# Substitutions in a nanobody designed against a bacterial FeoA family protein

The target was a bacterial member of the FeoA family, a group of small proteins associated with ferrous iron uptake. Its site comprised helical residues Arg29, Glu32 and Leu33, strand residues Glu54, Tyr60, His61 and Ile62, and loop residues Gly34, Lys58 and Gly59.

Target sequence: MAELKLDDLRTGEKGKIVKILGNGSFRIRLMELGFVPGAEVKVVRYAPLKDPVEYEIKGYHITLRHEEAAQILVKKLD

Starting binder, a 113-residue nanobody: DVQLVESGGGLVQPGGSLRLSCAASESSFSLKAMAWYRQGPGEQRELVAVITSDGMAAYADSVKGRFTISRDNAKNMVYLLMSNLRPEDTAVYYCNRFRKDPWGQGTQVTVSS

A model of the two together, with the target as the first chain:
Amino acid sequence: MAELKLDDLRTGEKGKIVKILGNGSFRIRLMELGFVPGAEVKVVRYAPLKDPVEYEIKGYHITLRHEEAAQILVKKLD
Amino acid sequence: DVQLVESGGGLVQPGGSLRLSCAASESSFSLKAMAWYRQGPGEQRELVAVITSDGMAAYADSVKGRFTISRDNAKNMVYLLMSNLRPEDTAVYYCNRFRKDPWGQGTQVTVSS
């Protein structure tokens, strides 16, 4: 199955978290927020300039820049 | 084993504000993400807000822009400042570590004219 970066998903698409690459503090914070293997994340909207992007995960919304979302590997859900 | 006590609920008019408090045991509080949840009449429990151990916050879409979660790790406290309250915010509010089941009695918030 193909792995994608989270920032490759378009509005309305969903992914299942595989892992977070990132540095120690960013990765730790996202894991605290439930960005763990198997968690489902959905793209809610792109900002007008296409960055940042709003996501829904674990019952909350969070905004990530493309460079941040690119550190999160997912498998796209159909 | 962390003990959590919610307080600060009450009856408030639509458009009003209320601040909830959550007192936690000292042991591992500062190392954990904490959250507020709510359960309205006949509804499933839902996440309201979450805050990381170092203060990064995120919110359910229904409360974003109106509610603010904060923490004071020195006092082992978590707070939820609720502004511009609506009747739909009526619920029992619970605090706990993020993704742990609520275990306290909660604090009732009722928004009614």

All structures and binding effects described here were inferred by computation, not observed. Numbering is sequential along each chain rather than by an antibody scheme. Each round made one substitution in the template, the best binder design up to that point.

## Round 1: alanine 33 to valine

Binder Ala33, in CDR1, only grazed target Glu32. With valine substituted, the template was predicted to remain by far the better binder. The variant could not be placed reliably on the target, perhaps because a branched side chain needed too much room.

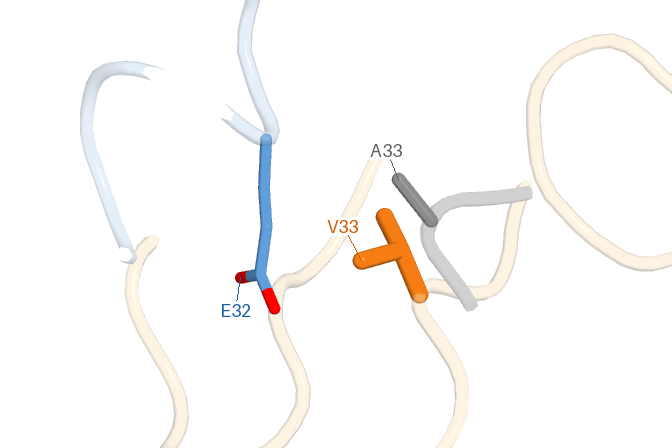
Alanine 33 to valine beside target Glu32, with the old side chain gray, the new one orange and the target blue. The close-ups each come from a single predicted structure, whose polar contacts are dashed; only those that persist from model to model count as bonds in the text.

## Round 2: methionine 56 to phenylalanine

Binder Met56, in CDR2, lay against target Arg29, Leu33 and Ile62. With phenylalanine introduced, predicted affinity rose, and the variant became the template. The ring kept the same partners and probably filled this largely nonpolar patch more rigidly. Nearby, binder Asp54 stopped packing against target Arg29 but kept their salt bridge.

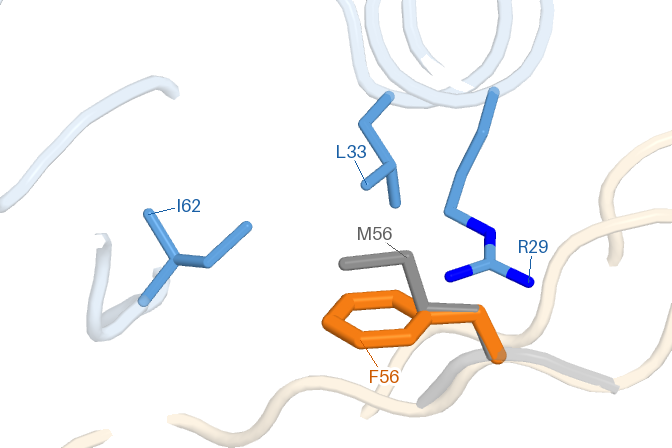
Methionine 56 to phenylalanine, with target Arg29, Leu33 and Ile62.

## Round 3: tyrosine 59 to asparagine

Binder Tyr59, in CDR2, shared a backbone-to-backbone hydrogen bond with target His61. Asparagine here was expected to lower affinity and was not kept. The bond survived, so the contacts did not explain the decline.

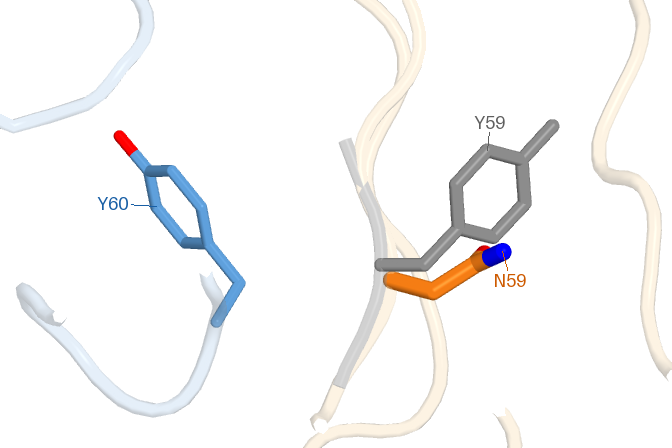
Tyrosine 59 to asparagine, with target Tyr60.

## Round 4: alanine 33 to glycine

This substitution removed the methyl group of binder Ala33, which lay just within reach of target Glu32. The template was predicted to bind far better than the variant, for which no dependable complex emerged. Glycine may have loosened the backbone or left a small cavity.

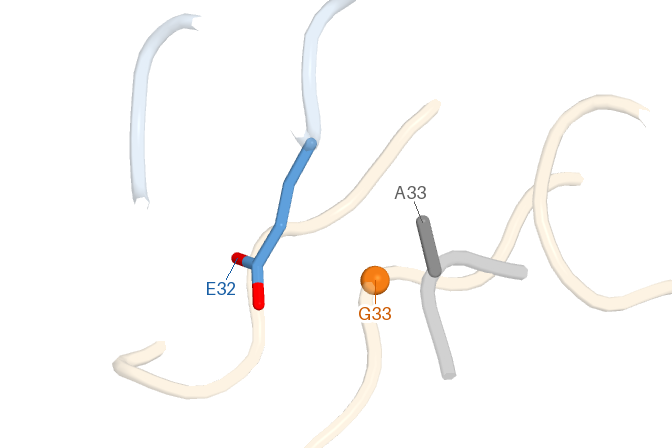
Alanine 33 to glycine, with target Glu32.

## Round 5: phenylalanine 56 to lysine

Binder Phe56 covered target Arg29, Leu33 and Ile62. With lysine introduced, modelled affinity fell sharply, and the template stood. The binding mode became uncertain, plausibly because a positive charge suited neither the aliphatic residues nor the arginine.

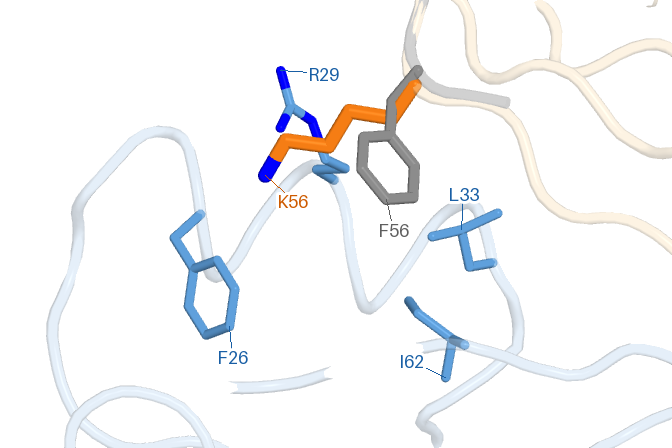
Phenylalanine 56 to lysine, overlaid on the template's pose, with target Phe26, Arg29, Leu33 and Ile62.

## Round 6: threonine 52 to isoleucine

Binder Thr52, in CDR2, rested against target Glu32 and Leu33. Isoleucine was expected to lower affinity greatly and was discarded. No reliable placement was found, suggesting that the space against the helix could not take a larger side chain.

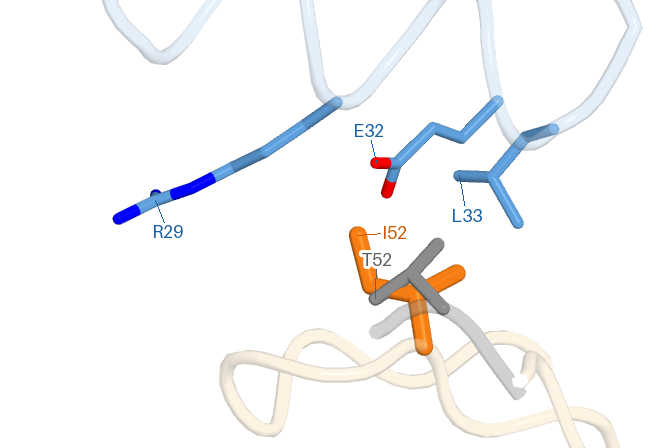
Threonine 52 to isoleucine, with target Arg29, Glu32 and Leu33.

## Round 7: phenylalanine 98 to leucine

Binder Phe98, in CDR3, contacted target Leu33 and Tyr60. Against the leucine variant, the template remained much the stronger predicted binder. The variant lacked a well-defined complex. Although hydrophobic, leucine probably could not reproduce the reach and flat face of the ring.

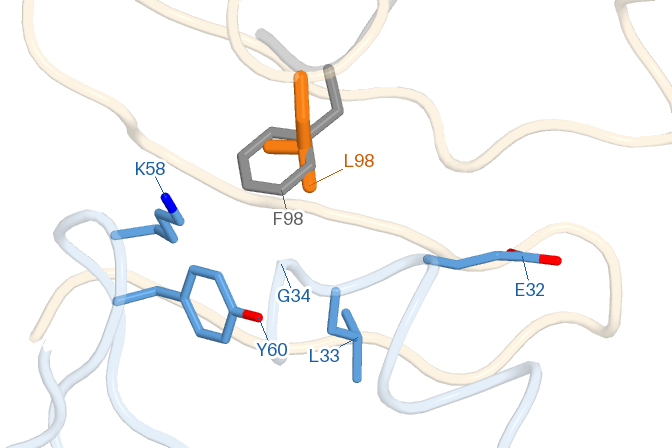
Phenylalanine 98 to leucine, with target Glu32, Leu33, Gly34, Lys58 and Tyr60.

## Round 8: phenylalanine 98 to tyrosine

This substitution added a hydroxyl to the binder ring that met target Leu33 and Tyr60. With tyrosine introduced, computed affinity fell steeply, so phenylalanine stayed. The variant's position on the target was unresolved; the hydroxyl may have been costly to accommodate in a snug, nonpolar contact.

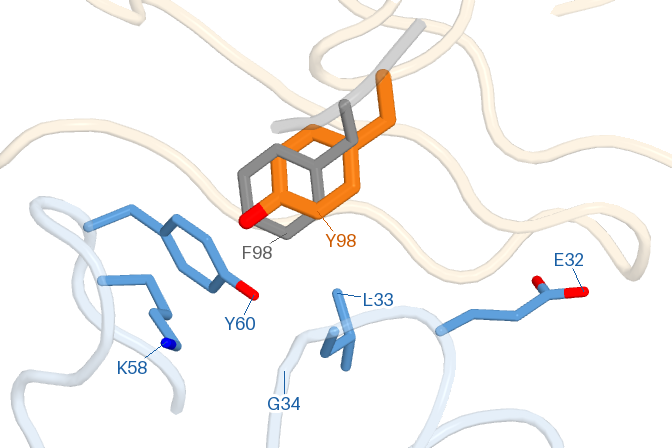
Phenylalanine 98 to tyrosine, with target Glu32, Leu33, Gly34, Lys58 and Tyr60.

## Round 9: alanine 33 to valine

Binder Ala33 still brushed target Glu32, now in a template carrying Phe56. Valine was again expected to lower affinity greatly and was not adopted. Once more, no trustworthy complex resulted. Together with the glycine result, this suggested a narrow size tolerance centred on alanine.

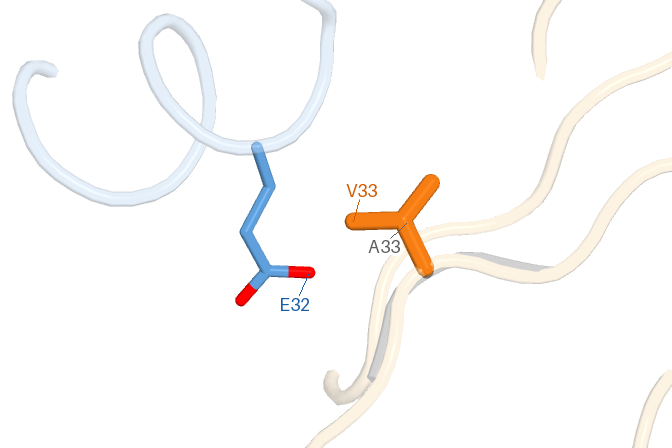
Alanine 33 to valine, overlaid on the template's pose, with target Glu32.

## Round 10: threonine 52 to alanine

Binder Thr52 lay against target Glu32 and Leu33. With alanine substituted, the variant was predicted to outperform the template and replaced it. Ala52 packed against target Leu33 alone. Given the isoleucine result, a smaller side chain probably let CDR2 settle more comfortably against the helix.

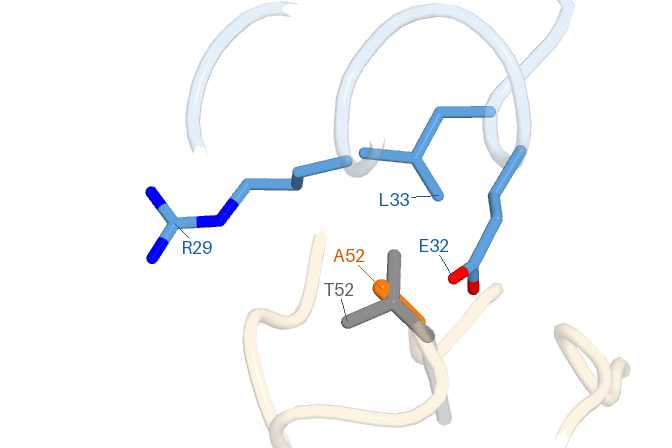
Threonine 52 to alanine, with target Arg29, Glu32 and Leu33.

## Round 11: phenylalanine 56 to methionine

Binder Phe56, on target Arg29, Leu33 and Ile62, was returned to the starting residue. With methionine restored alongside Ala52, predicted affinity fell sharply, and phenylalanine was retained. Methionine reached the same partners, so the difference presumably lay in how well a flexible chain covered them compared with a broad ring.

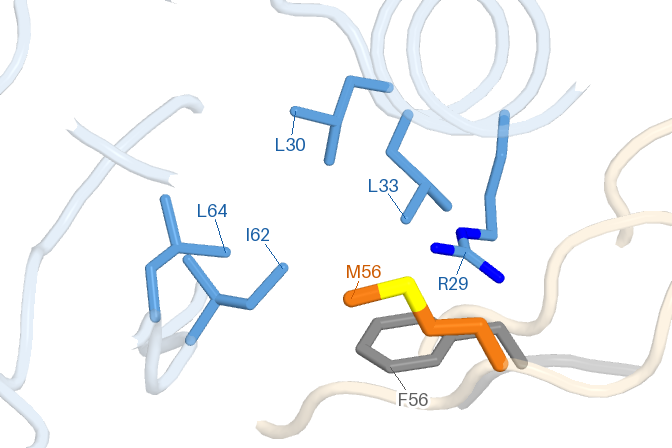
Phenylalanine 56 to methionine, with target Arg29, Leu30, Leu33, Ile62 and Leu64.

## Round 12: aspartate 54 to glutamate

Binder Asp54, in CDR2, formed a salt bridge with target Arg29. Glutamate was expected to weaken binding greatly and was set aside. The variant had no dependable placement despite keeping the charge, implying that side-chain length mattered to the bridge or the loop's shape.

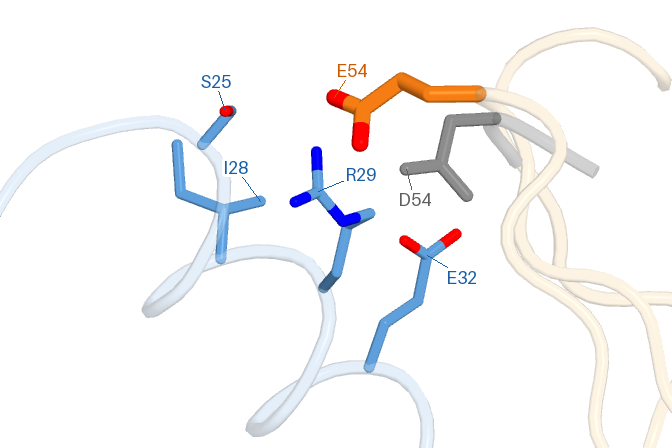
Aspartate 54 to glutamate, with target Ser25, Ile28, Arg29 and Glu32.

## Round 13: phenylalanine 56 to glutamate

Glutamate replaced the binder ring lying across target Arg29, Leu33 and Ile62. The template was predicted to remain the better binder by a wide margin. No clear binding mode emerged. Any attraction to the arginine was probably outweighed by lost hydrophobic packing and the cost of burying a charge.

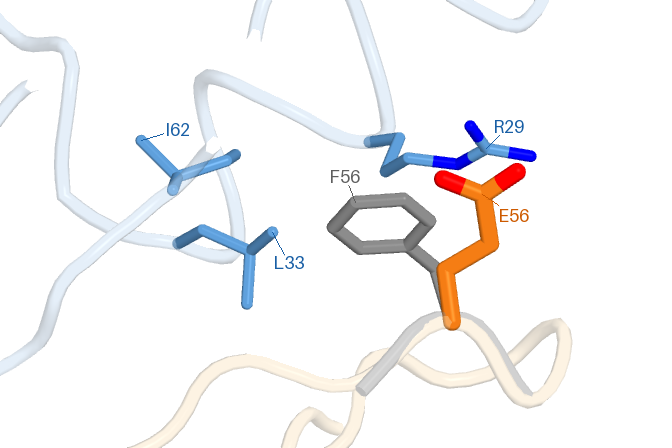
Phenylalanine 56 to glutamate, overlaid on the template's pose, with target Arg29, Leu33 and Ile62.

## Round 14: arginine 99 to glutamate

Binder Arg99, in CDR3, touched target Gly34 in the template and had lain near target Lys58 in the starting design. With glutamate introduced, predicted affinity rose, and the variant became the template. Glu99 packed against target Lys58 and formed a salt bridge with it, so the charge reversal likely turned a potential repulsion into attraction.

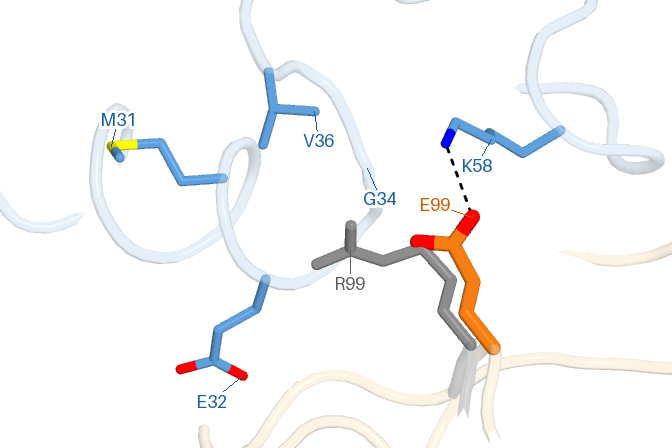
Arginine 99 to glutamate, with target Met31, Glu32, Gly34, Val36 and Lys58.

## Round 15: leucine 31 to glycine

Binder Leu31, in CDR1, made only marginal contact with target Glu32. Glycine was expected to leave affinity roughly intact, and the template was kept. The contact remained marginal, suggesting that the leucine side chain contributed little.

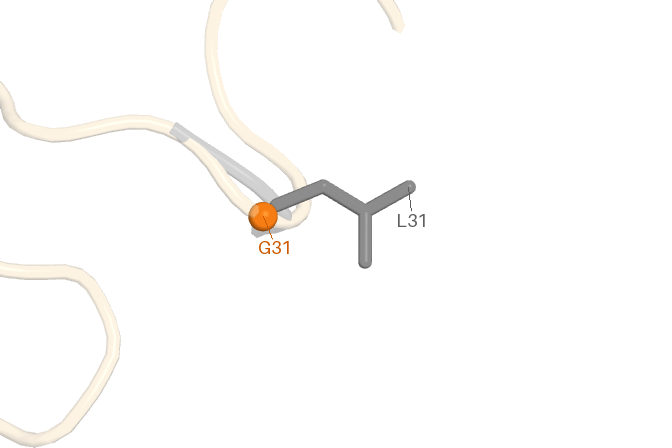
Leucine 31 to glycine, with no target residue near enough to be drawn.

## Round 16: lysine 32 to asparagine

Binder Lys32, also in CDR1, lightly touched target Glu32. After the change to asparagine, the template remained far ahead in predicted binding. Asn32 made no consistent target contact. So faint a lost contact hardly explained the drop, although lysine may have offered longer-range attraction or supported the loop.

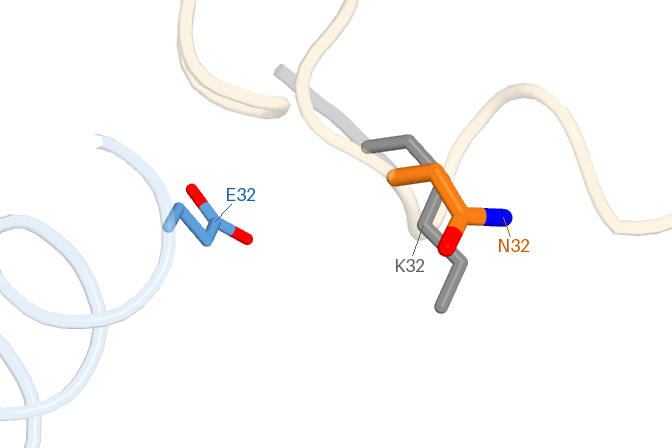
Lysine 32 to asparagine, with target Glu32.

## Round 17: alanine 52 to glutamate

Binder Ala52 sat against target Leu33. With glutamate introduced, modelled affinity fell steeply, and alanine stayed. The complex could not be modelled with confidence. Glutamate probably crowded this tight position while bringing a like charge near target Glu32.

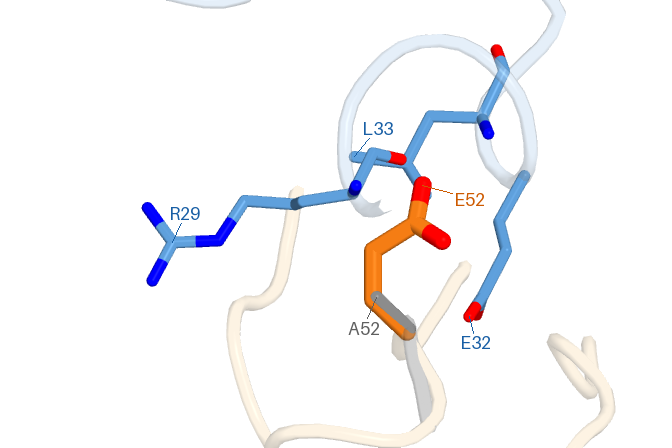
Alanine 52 to glutamate, overlaid on the template's pose, with target Arg29, Glu32 and Leu33.

## Round 18: phenylalanine 98 to tyrosine

Binder Phe98 now contacted target Lys58 as well as Leu33 and Tyr60. Tyrosine was again expected to lower affinity greatly and was not kept. Tyr98 packed against target Leu33 and hydrogen-bonded to its backbone but lost the other partners, while binder Glu99 stopped packing against target Lys58. The new bond apparently did not repay the lost packing.

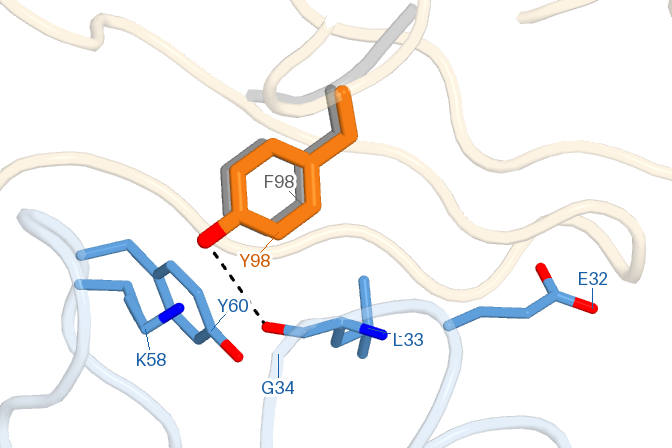
Phenylalanine 98 to tyrosine, with target Glu32, Leu33, Gly34, Lys58 and Tyr60.

## The final design and the target's preferences

The best design, from round 14, combined methionine 56 to phenylalanine, threonine 52 to alanine and arginine 99 to glutamate. It was predicted to bind far better than the starting nanobody, with a confidently modelled interface.

Final sequence: DVQLVESGGGLVQPGGSLRLSCAASESSFSLKAMAWYRQGPGEQRELVAVIASDGFAAYADSVKGRFTISRDNAKNMVYLLMSNLRPEDTAVYYCNRFEKDPWGQGTQVTVSS

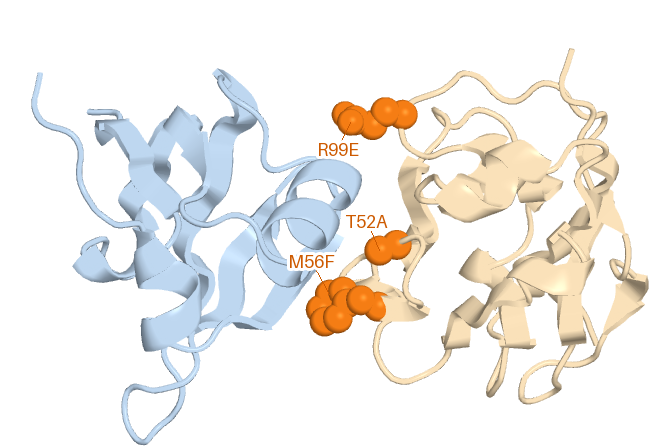
The final complex, with the target pale blue, the binder pale orange and side chains that differ from the start as orange spheres.

The predictions favored a closely fitted nonpolar surface around target Leu33: phenylalanine at binder positions 56 and 98, extending to target Ile62 and Tyr60 respectively, and a small alanine at 52. They also favored alanine at binder position 33, lysine at 32, and acidic partners for the target's basic residues, with binder Asp54 facing Arg29 and binder Glu99 facing Lys58.

Other modelled contacts went untested. Binder Leu47, Val50 and Ala58 lay against target Tyr60, binder Ser53 hydrogen-bonded to target Glu32, and binder Lys64 paired with target Glu54.

In the binder, the predictions argued against extra bulk at 33 or 52, glycine at 33, charge or methionine at 56, and asparagine at 32 or 59. Even conservative substitutions, namely glutamate at 54 and tyrosine or leucine at 98, were strongly disfavored, suggesting that this site selected for shape as well as chemistry.